# Substitutions in a minibinder against a Bacillota monooxygenase

## The starting design

The starting design was a 93-residue minibinder that set its first two helices against a monooxygenase from Bacillota.

Target sequence: MNKGTAEGEKQMTVAEAIREYVNETEGLEFYEQEPEKGLGILVKGDNSYMETIMNLTKYFDDHNVDDVNMELEGMYVECQGDDTIVYFPELEAQL

Starting design: RPKGAIKMAMRAFGEIAEKRDFTDREEIVYFILMLAAVKRGVDPKNLEEALDIAIDVYEEEKEKGLVDPNENLTREQVERIAKRIVEIFRKQN

Here is the predicted structure of the unmutated complex.
């Protein structure tokens, strides 16, 4: 009856929120080339990784995402040429 | 560490960094070091003090040739430097 329509009643997981945010945001892609490093976000060229990070925190708040330190633990950032990669090693890589 | 500490650190650093004159690489370095410091128990409300310590420690690391300012920090470098930051922070507080 209400299957699939109760999204407003359940919190998103951290992984779900990150994946939806990446899918909705121009200039972001998943970075799947190093899956052993966890879930990766490629921030393309002219986009700011810090702005992405700050926008993610707002996205978490807006969607009632539990801030479980374990899922965000070990988060790190690497330059790759003109691009930047943000990794979440406690989350599974996007496939 | 408090619930939500990493999320609070992400937001707090972004706000602090907007007021600082960091290069893009310095910003990444300090962000990673601040996340590591918060993981080790620094309260995000004290992040600006921890950042000032991180700036001094990172400059010393560069002067000693222990980090390459043109490369990403390795995980081992982050852990070593963050431990030092937290030790200094605790002595001052």
């Amino acid at each position: 009856m209400n299957k699939g329509t109760a999204e407003g009643e359940k919190q998103m997981t951290v992984a779900e929120a990150i994946r939806e945010y990446v899918n909705e945001t121009e200039g972001l892609e998943f970075y799947e080339q190093e899956p052993e490093k966890g879930l990766g976000i490629l921030v393309k060229g002219d986009n700011s990784y810090m702005e992405t990070i700050m926008n993610l925190t707002k996205y978490f708040d807006d969607h009632n995402v539990d801030d479980v330190n374990m899922e965000l633990e070990g988060m790190y950032v690497e330059c790759q040429g003109d691009d930047t990669i943000v990794y979440f090693p406690e989350l599974e890589a996007q496939l | 560490r408090p619930k939500g500490a990493i999320k609070m650190a992400m937001r707090a650093f972004g706000e602090i960094a907007e007021k600082r004159d960091f290069t893009d690489r310095e910003e990444i370095v300090y962000f990673i070091l601040m996340l590591a410091a918060v993981k080790r128990g620094v309260d995000p409300k004290n992040l600006e003090e921890a950042l000032d310590i991180a700036i001094d420690v990172y400059e010393e690391e560069k002067e000693k040739g222990l980090v390459d300012p043109n490369e990403n920090l390795t995980r081992e470098q982050v852990e070593r430097i963050a431990k030092r930051i937290v030790e200094i922070f605790r002595k001052q507080n």

All structures and outcomes here were computed rather than measured, so each change in binding is a prediction.

Binder helix 1 lay across the target's helices, with M10 against target I53, T57, L72 and M75, and both K7 and R11 forming salt bridges to target D61. Helix 2 placed E27, I28, F31 and I32 along a largely hydrophobic patch running from target Y49 and M50 to the strand residues Y76 and V77. Each trial altered the working design, meaning the best variant up to that point.

## Trial 1: E27T

Binder E27 hydrogen-bonded to target Y49 and rested against both it and target M50. With threonine there, the variant underperformed the starting design in silico and was dropped. It could not be placed reliably on the target, leaving the cause open.

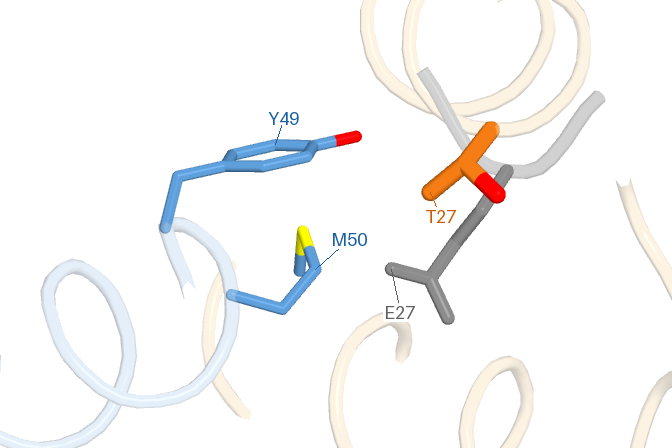
E27T beside target Y49 and M50, with the old side chain in gray, the new one in orange and target residues in blue. Each close-up shows one of several predicted models, with close polar atoms joined by dashes; only those that persist from model to model count as bonds in the text.

## Trial 2: D24K

D24, in binder helix 2, had no consistent contact with the target. The lysine variant outperformed the starting design in silico by a wide margin and became the working design. K24 lay against target Y49, C79 and T84 and hydrogen-bonded to target T84 and the D82 backbone. Lysine's length and positive charge probably suited this acidic stretch better than a short carboxylate did.

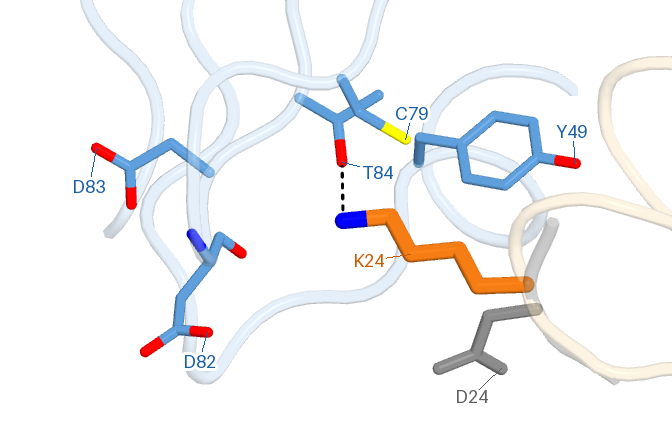
D24K with target Y49, C79, D82, D83 and T84.

## Trial 3: E27T

Threonine was tried again with K24 present, where E27 still touched target Y49 and M50. The variant strongly underperformed in silico. T27 reached target Y49 through packing and a backbone hydrogen bond, but the side-chain hydrogen bond and target M50 contact were gone. Binder K24 also lost its packing against target Y49 and T84, suggesting that the disturbance spread along the helix.

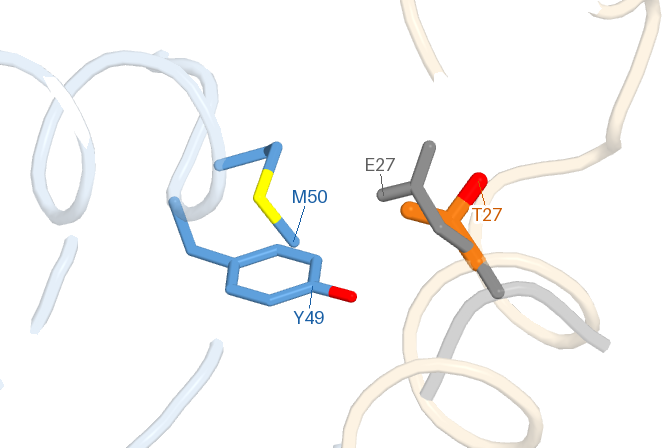
E27T next to target Y49 and M50.

## Trial 4: F13D

F13, in binder helix 1, leaned on target M50. In silico, aspartate there underperformed by a large margin. No dependable pose emerged, although a charge beside methionine would plausibly be a poor exchange for a nonpolar ring.

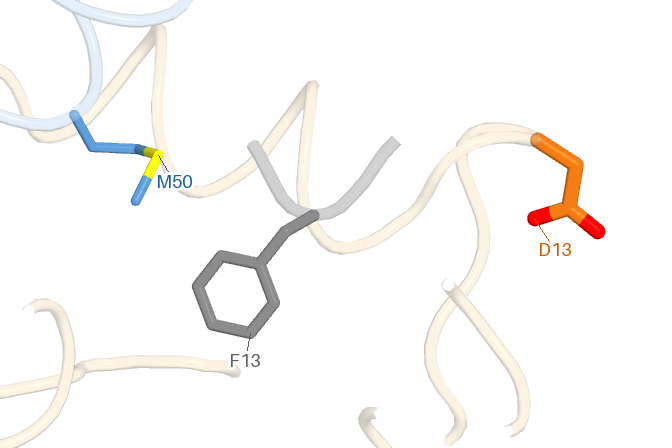
F13D overlaid on the earlier design's pose, near target M50.

## Trial 5: K24I, I28R and N72Y

K24 hydrogen-bonded to target D82 and T84, I28 touched target Y49 and V77, and the binder's loop residue N72 met target E78. Replacing all three gave a variant that underperformed badly in silico. I24 retained only target Y49, R28 took over the hydrogen bonds but left target V77, and Y72 moved to target C79. Relocating the positive charge may have cost hydrophobic packing on the strand, though no substitution was isolated.

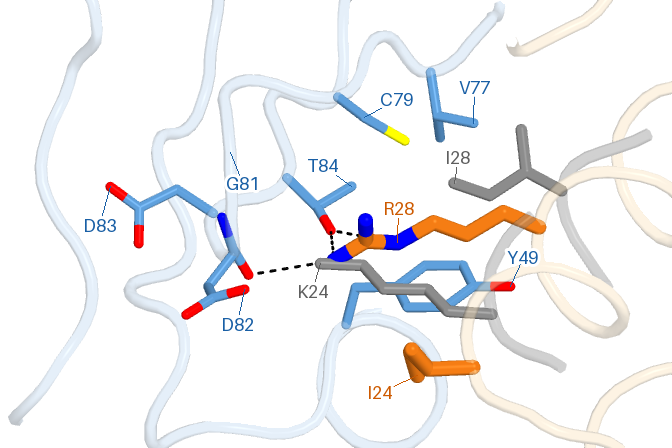
I28R and K24I among target Y49, V77, C79, D82 and T84.

## Trial 6: R1L, M10I and R11F

In the working design, R1 had no stable partner, M10 touched target I53, T57 and M75, and R11 bonded to target T57 and D61. This variant outperformed it in silico, and all three substitutions were carried forward. L1 met target E73, I10 kept target I53 and M75, and F11 settled against target M54 and K58. Added nonpolar packing may have outweighed the lost salt bridge, but the credit belonged to the set.

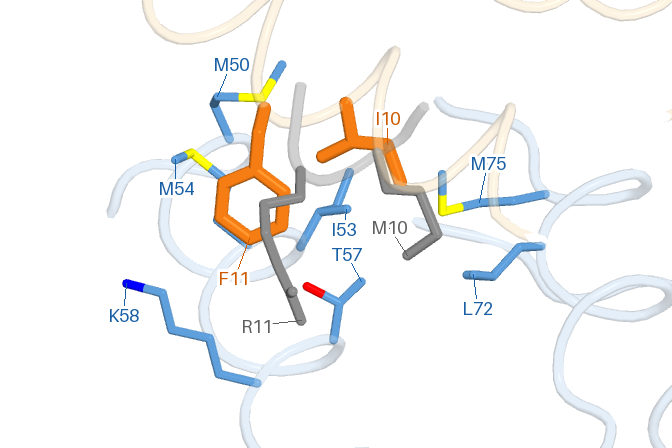
M10I and R11F with target I53, M54, T57, K58 and M75.

## Trial 7: K7L, R25T and L35Y

Binder K7 formed a salt bridge to target D61, while in helix 2, R25 touched target C79 and L35 grazed target M75. The combination heavily underperformed the new working design in silico. Removing the remaining salt bridge to target D61 might have mattered, but the pose was too uncertain to tell.

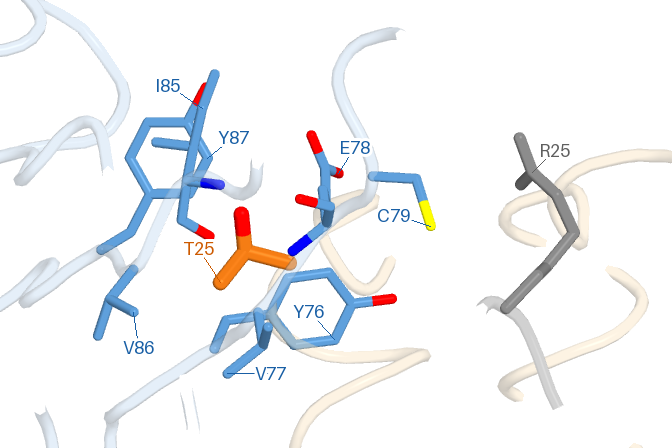
R25T overlaid on the earlier design's pose, near target Y76, V77, E78 and C79.

## Trial 8: L1H, K3L and K39A

In the binder's opening loop, L1 touched target E73 and K3 brushed target N69. K39, in helix 2, hydrogen-bonded to the backbone of target E73. Together the substitutions underperformed sharply in silico. Without a trustworthy pose, the loss could not be traced to any contact.

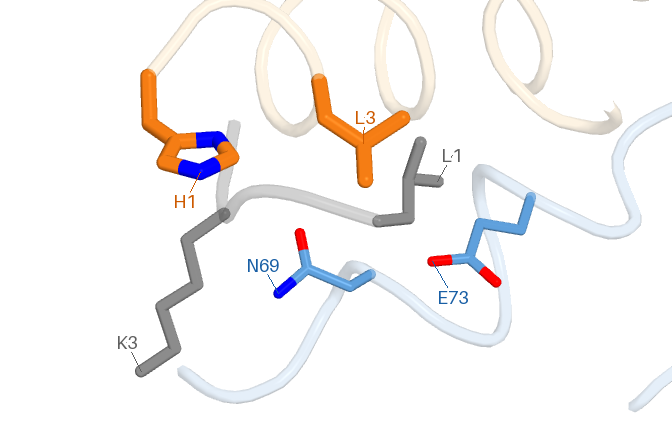
L1H and K3L overlaid on the earlier design's pose, with target N69 and E73.

## Trial 9: R25M, I28W and F31M

Along binder helix 2, R25 met target C79, I28 met target Y49 and V77, and F31 spanned target Y49, M50, I53, M75 and V77. In silico, the variant greatly underperformed. M25 had no lasting contact, W28 kept the old partners, and M31 reached only target M50 and I53. Losing the ring's broad coverage was a plausible cause, inseparable here from the other changes.

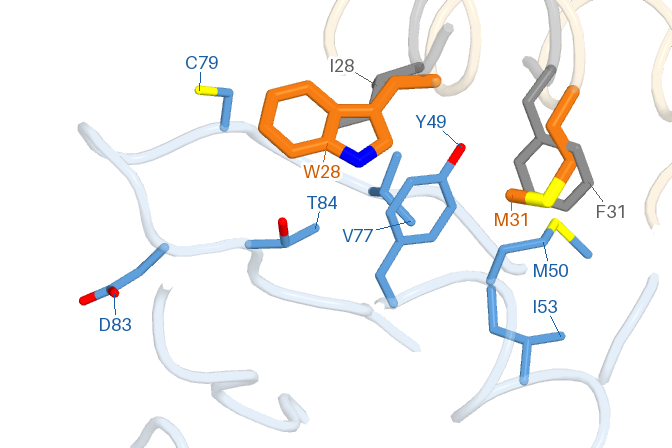
I28W and F31M with target Y49, M50, I53 and V77.

## Trial 10: K3M

Binder K3 made only glancing contact with target N69. Methionine in its place underperformed by a wide margin in silico. The complex was not modelled with confidence, and so faint an original contact did not explain the drop.

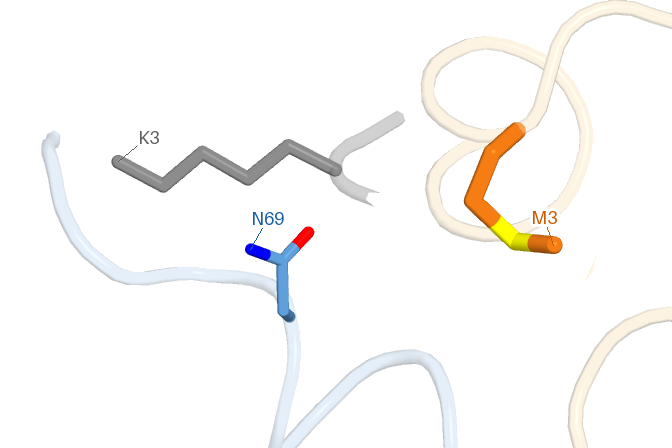
K3M overlaid on the earlier design's pose, beside target N69.

## Trial 11: E27M

E27 lay against target Y49 and hydrogen-bonded to it. The methionine variant underperformed severely in silico. M27 retained the packing and made a backbone hydrogen bond, but lacked the side-chain one, suggesting that nonpolar contact alone was insufficient here.

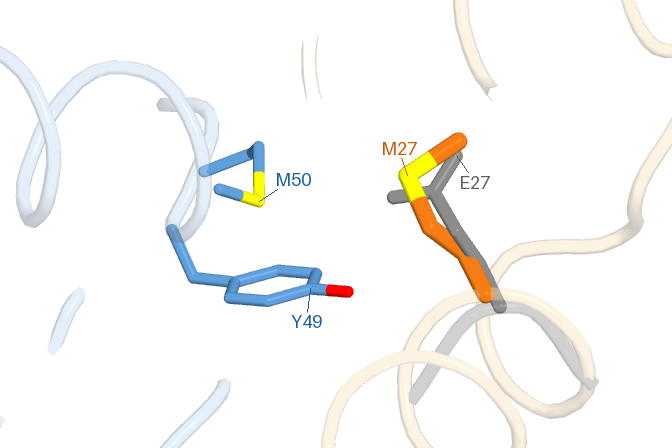
E27M with target Y49 and M50.

## Trial 12: F11P, N72H and R75F

F11 rested on target M54 and K58, N72 engaged target E78 and the C79 backbone, and R75, in binder helix 4, skimmed target Y76. The result strongly underperformed in silico. P11 scarcely reached target M54, H72 preserved the loop's contacts, and F75 found no steady partner. Proline may have both removed packing and strained helix 1, though it was not tested alone.

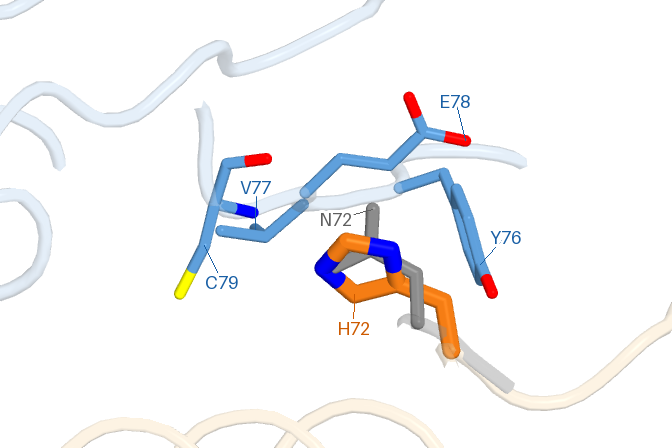
N72H beside target Y76, V77, E78 and C79.

## Trial 13: G14F, R25W and N72D

G14, in binder helix 1, lay just within reach of target M50, R25 touched target C79, and N72 engaged target E78 and C79. This set underperformed in silico. F14 gained packing against target M50 and M54, but W25 only grazed target C79, and D72 put a negative charge near target E78 while losing the backbone hydrogen bond. Repulsion may have helped offset the new packing.

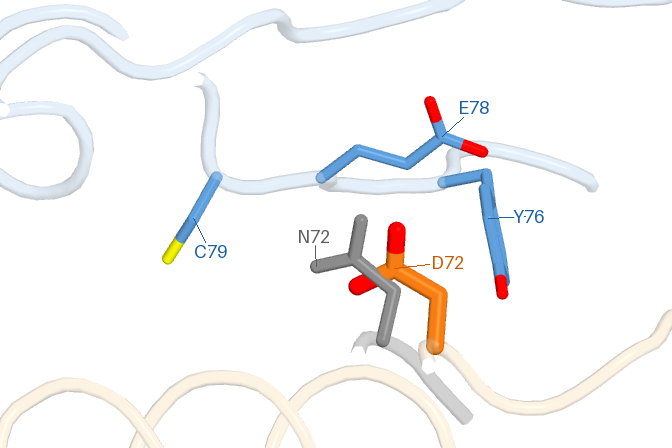
N72D with target Y76, E78 and C79.

## Trial 14: I32Y

I32, in binder helix 2, sat against target Y76 and V77. With tyrosine, the design underperformed heavily in silico. Y32 touched only target Y76, and binder L73 lost its backbone hydrogen bond to that residue. The ring was probably too bulky for a close fit against the strand.

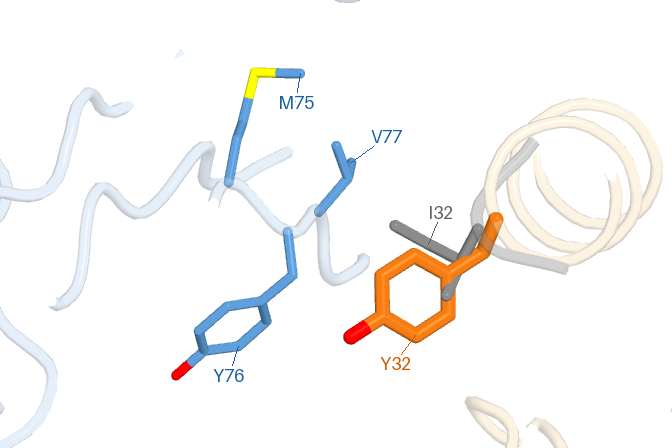
I32Y near target M75, Y76 and V77.

## Trial 15: I6V, E27S and I28V

I6, in binder helix 1, touched target L72 and E73, E27 hydrogen-bonded to target Y49, and I28 touched target Y49 and V77. The three smaller side chains together outperformed the working design in silico and were kept. V6 held the same partners, S27 made both side-chain and backbone hydrogen bonds to target Y49, and V28 added target C79. Binder I10 and F11 widened their contacts, although K24 lost its bond to target T84. Less bulk may have let the helices seat better, but no single substitution could be credited.

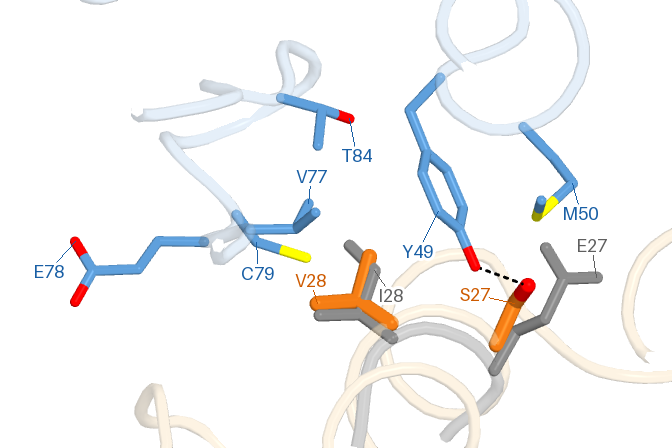
I28V and E27S with target Y49, M50, V77 and C79.

## Trial 16: I10W, F11Q and F13E

On binder helix 1, I10 touched target I53, M54, L72 and M75, F11 covered target M54, T57 and K58, and F13 met target M50. In silico, the variant underperformed by a large margin. W10 extended to target F60 and F88, Q11 kept only target T57, and E13 stayed beside target M50. Tryptophan's extra reach perhaps could not compensate for two polar side chains on a nonpolar surface.

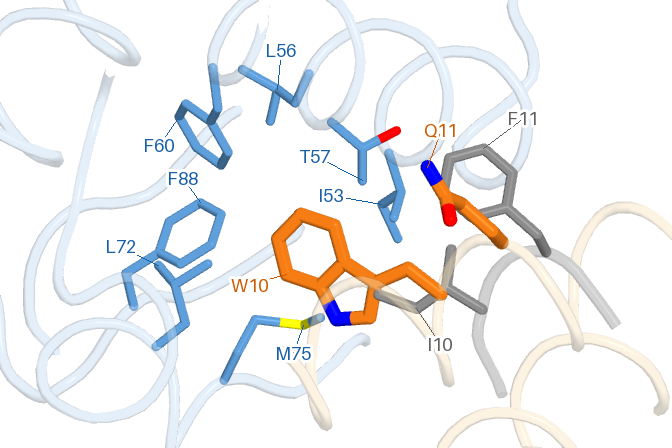
I10W and F11Q among target I53, T57, F60, L72, M75 and F88.

## The final design

The best design came from trial 15: LPKGAVKMAIFAFGEIAEKRDFTKRESVVYFILMLAAVKRGVDPKNLEEALDIAIDVYEEEKEKGLVDPNENLTREQVERIAKRIVEIFRKQN

It carried R1L, I6V, M10I, R11F, D24K, E27S and I28V. It far outperformed the starting design in silico, with a confidently predicted interface.

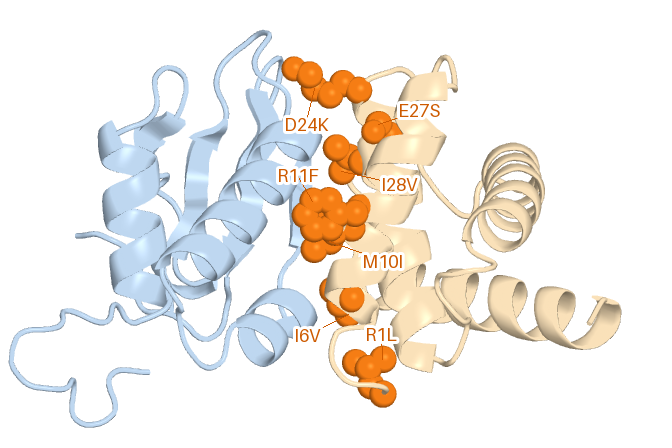
The final complex, with the target in pale blue, the binder in pale orange and side chains that differ from the start as orange spheres.

## What this target wants from a binder

The predictions favored a nonpolar face over target Y49, M50, I53, M54, M75 and V77. The binder supplied it through aromatic F11, F13 and F31 and compact, branched I10, V28 and I32, with V6 alongside on target L72.

Around that face, they favored specific polar contacts. Lysine at binder position 24, reaching the backbone of target D82, was the only gain isolated by a single substitution. Position 27 fared best with a side chain that hydrogen-bonded to target Y49, as glutamate and serine did in the models and threonine and methionine did not. The best design also retained K7 against target D61, K39 against target E73 and N72 against target E78 and C79, though these were varied only in combinations.

The predictions disfavored aspartate at binder position 13, tyrosine at 32 and, for unclear reasons, methionine at 3. Combined substitutions argued more tentatively against bulk at 28, losing the ring at 31, proline or glutamine at 11, and a negative charge facing target E78.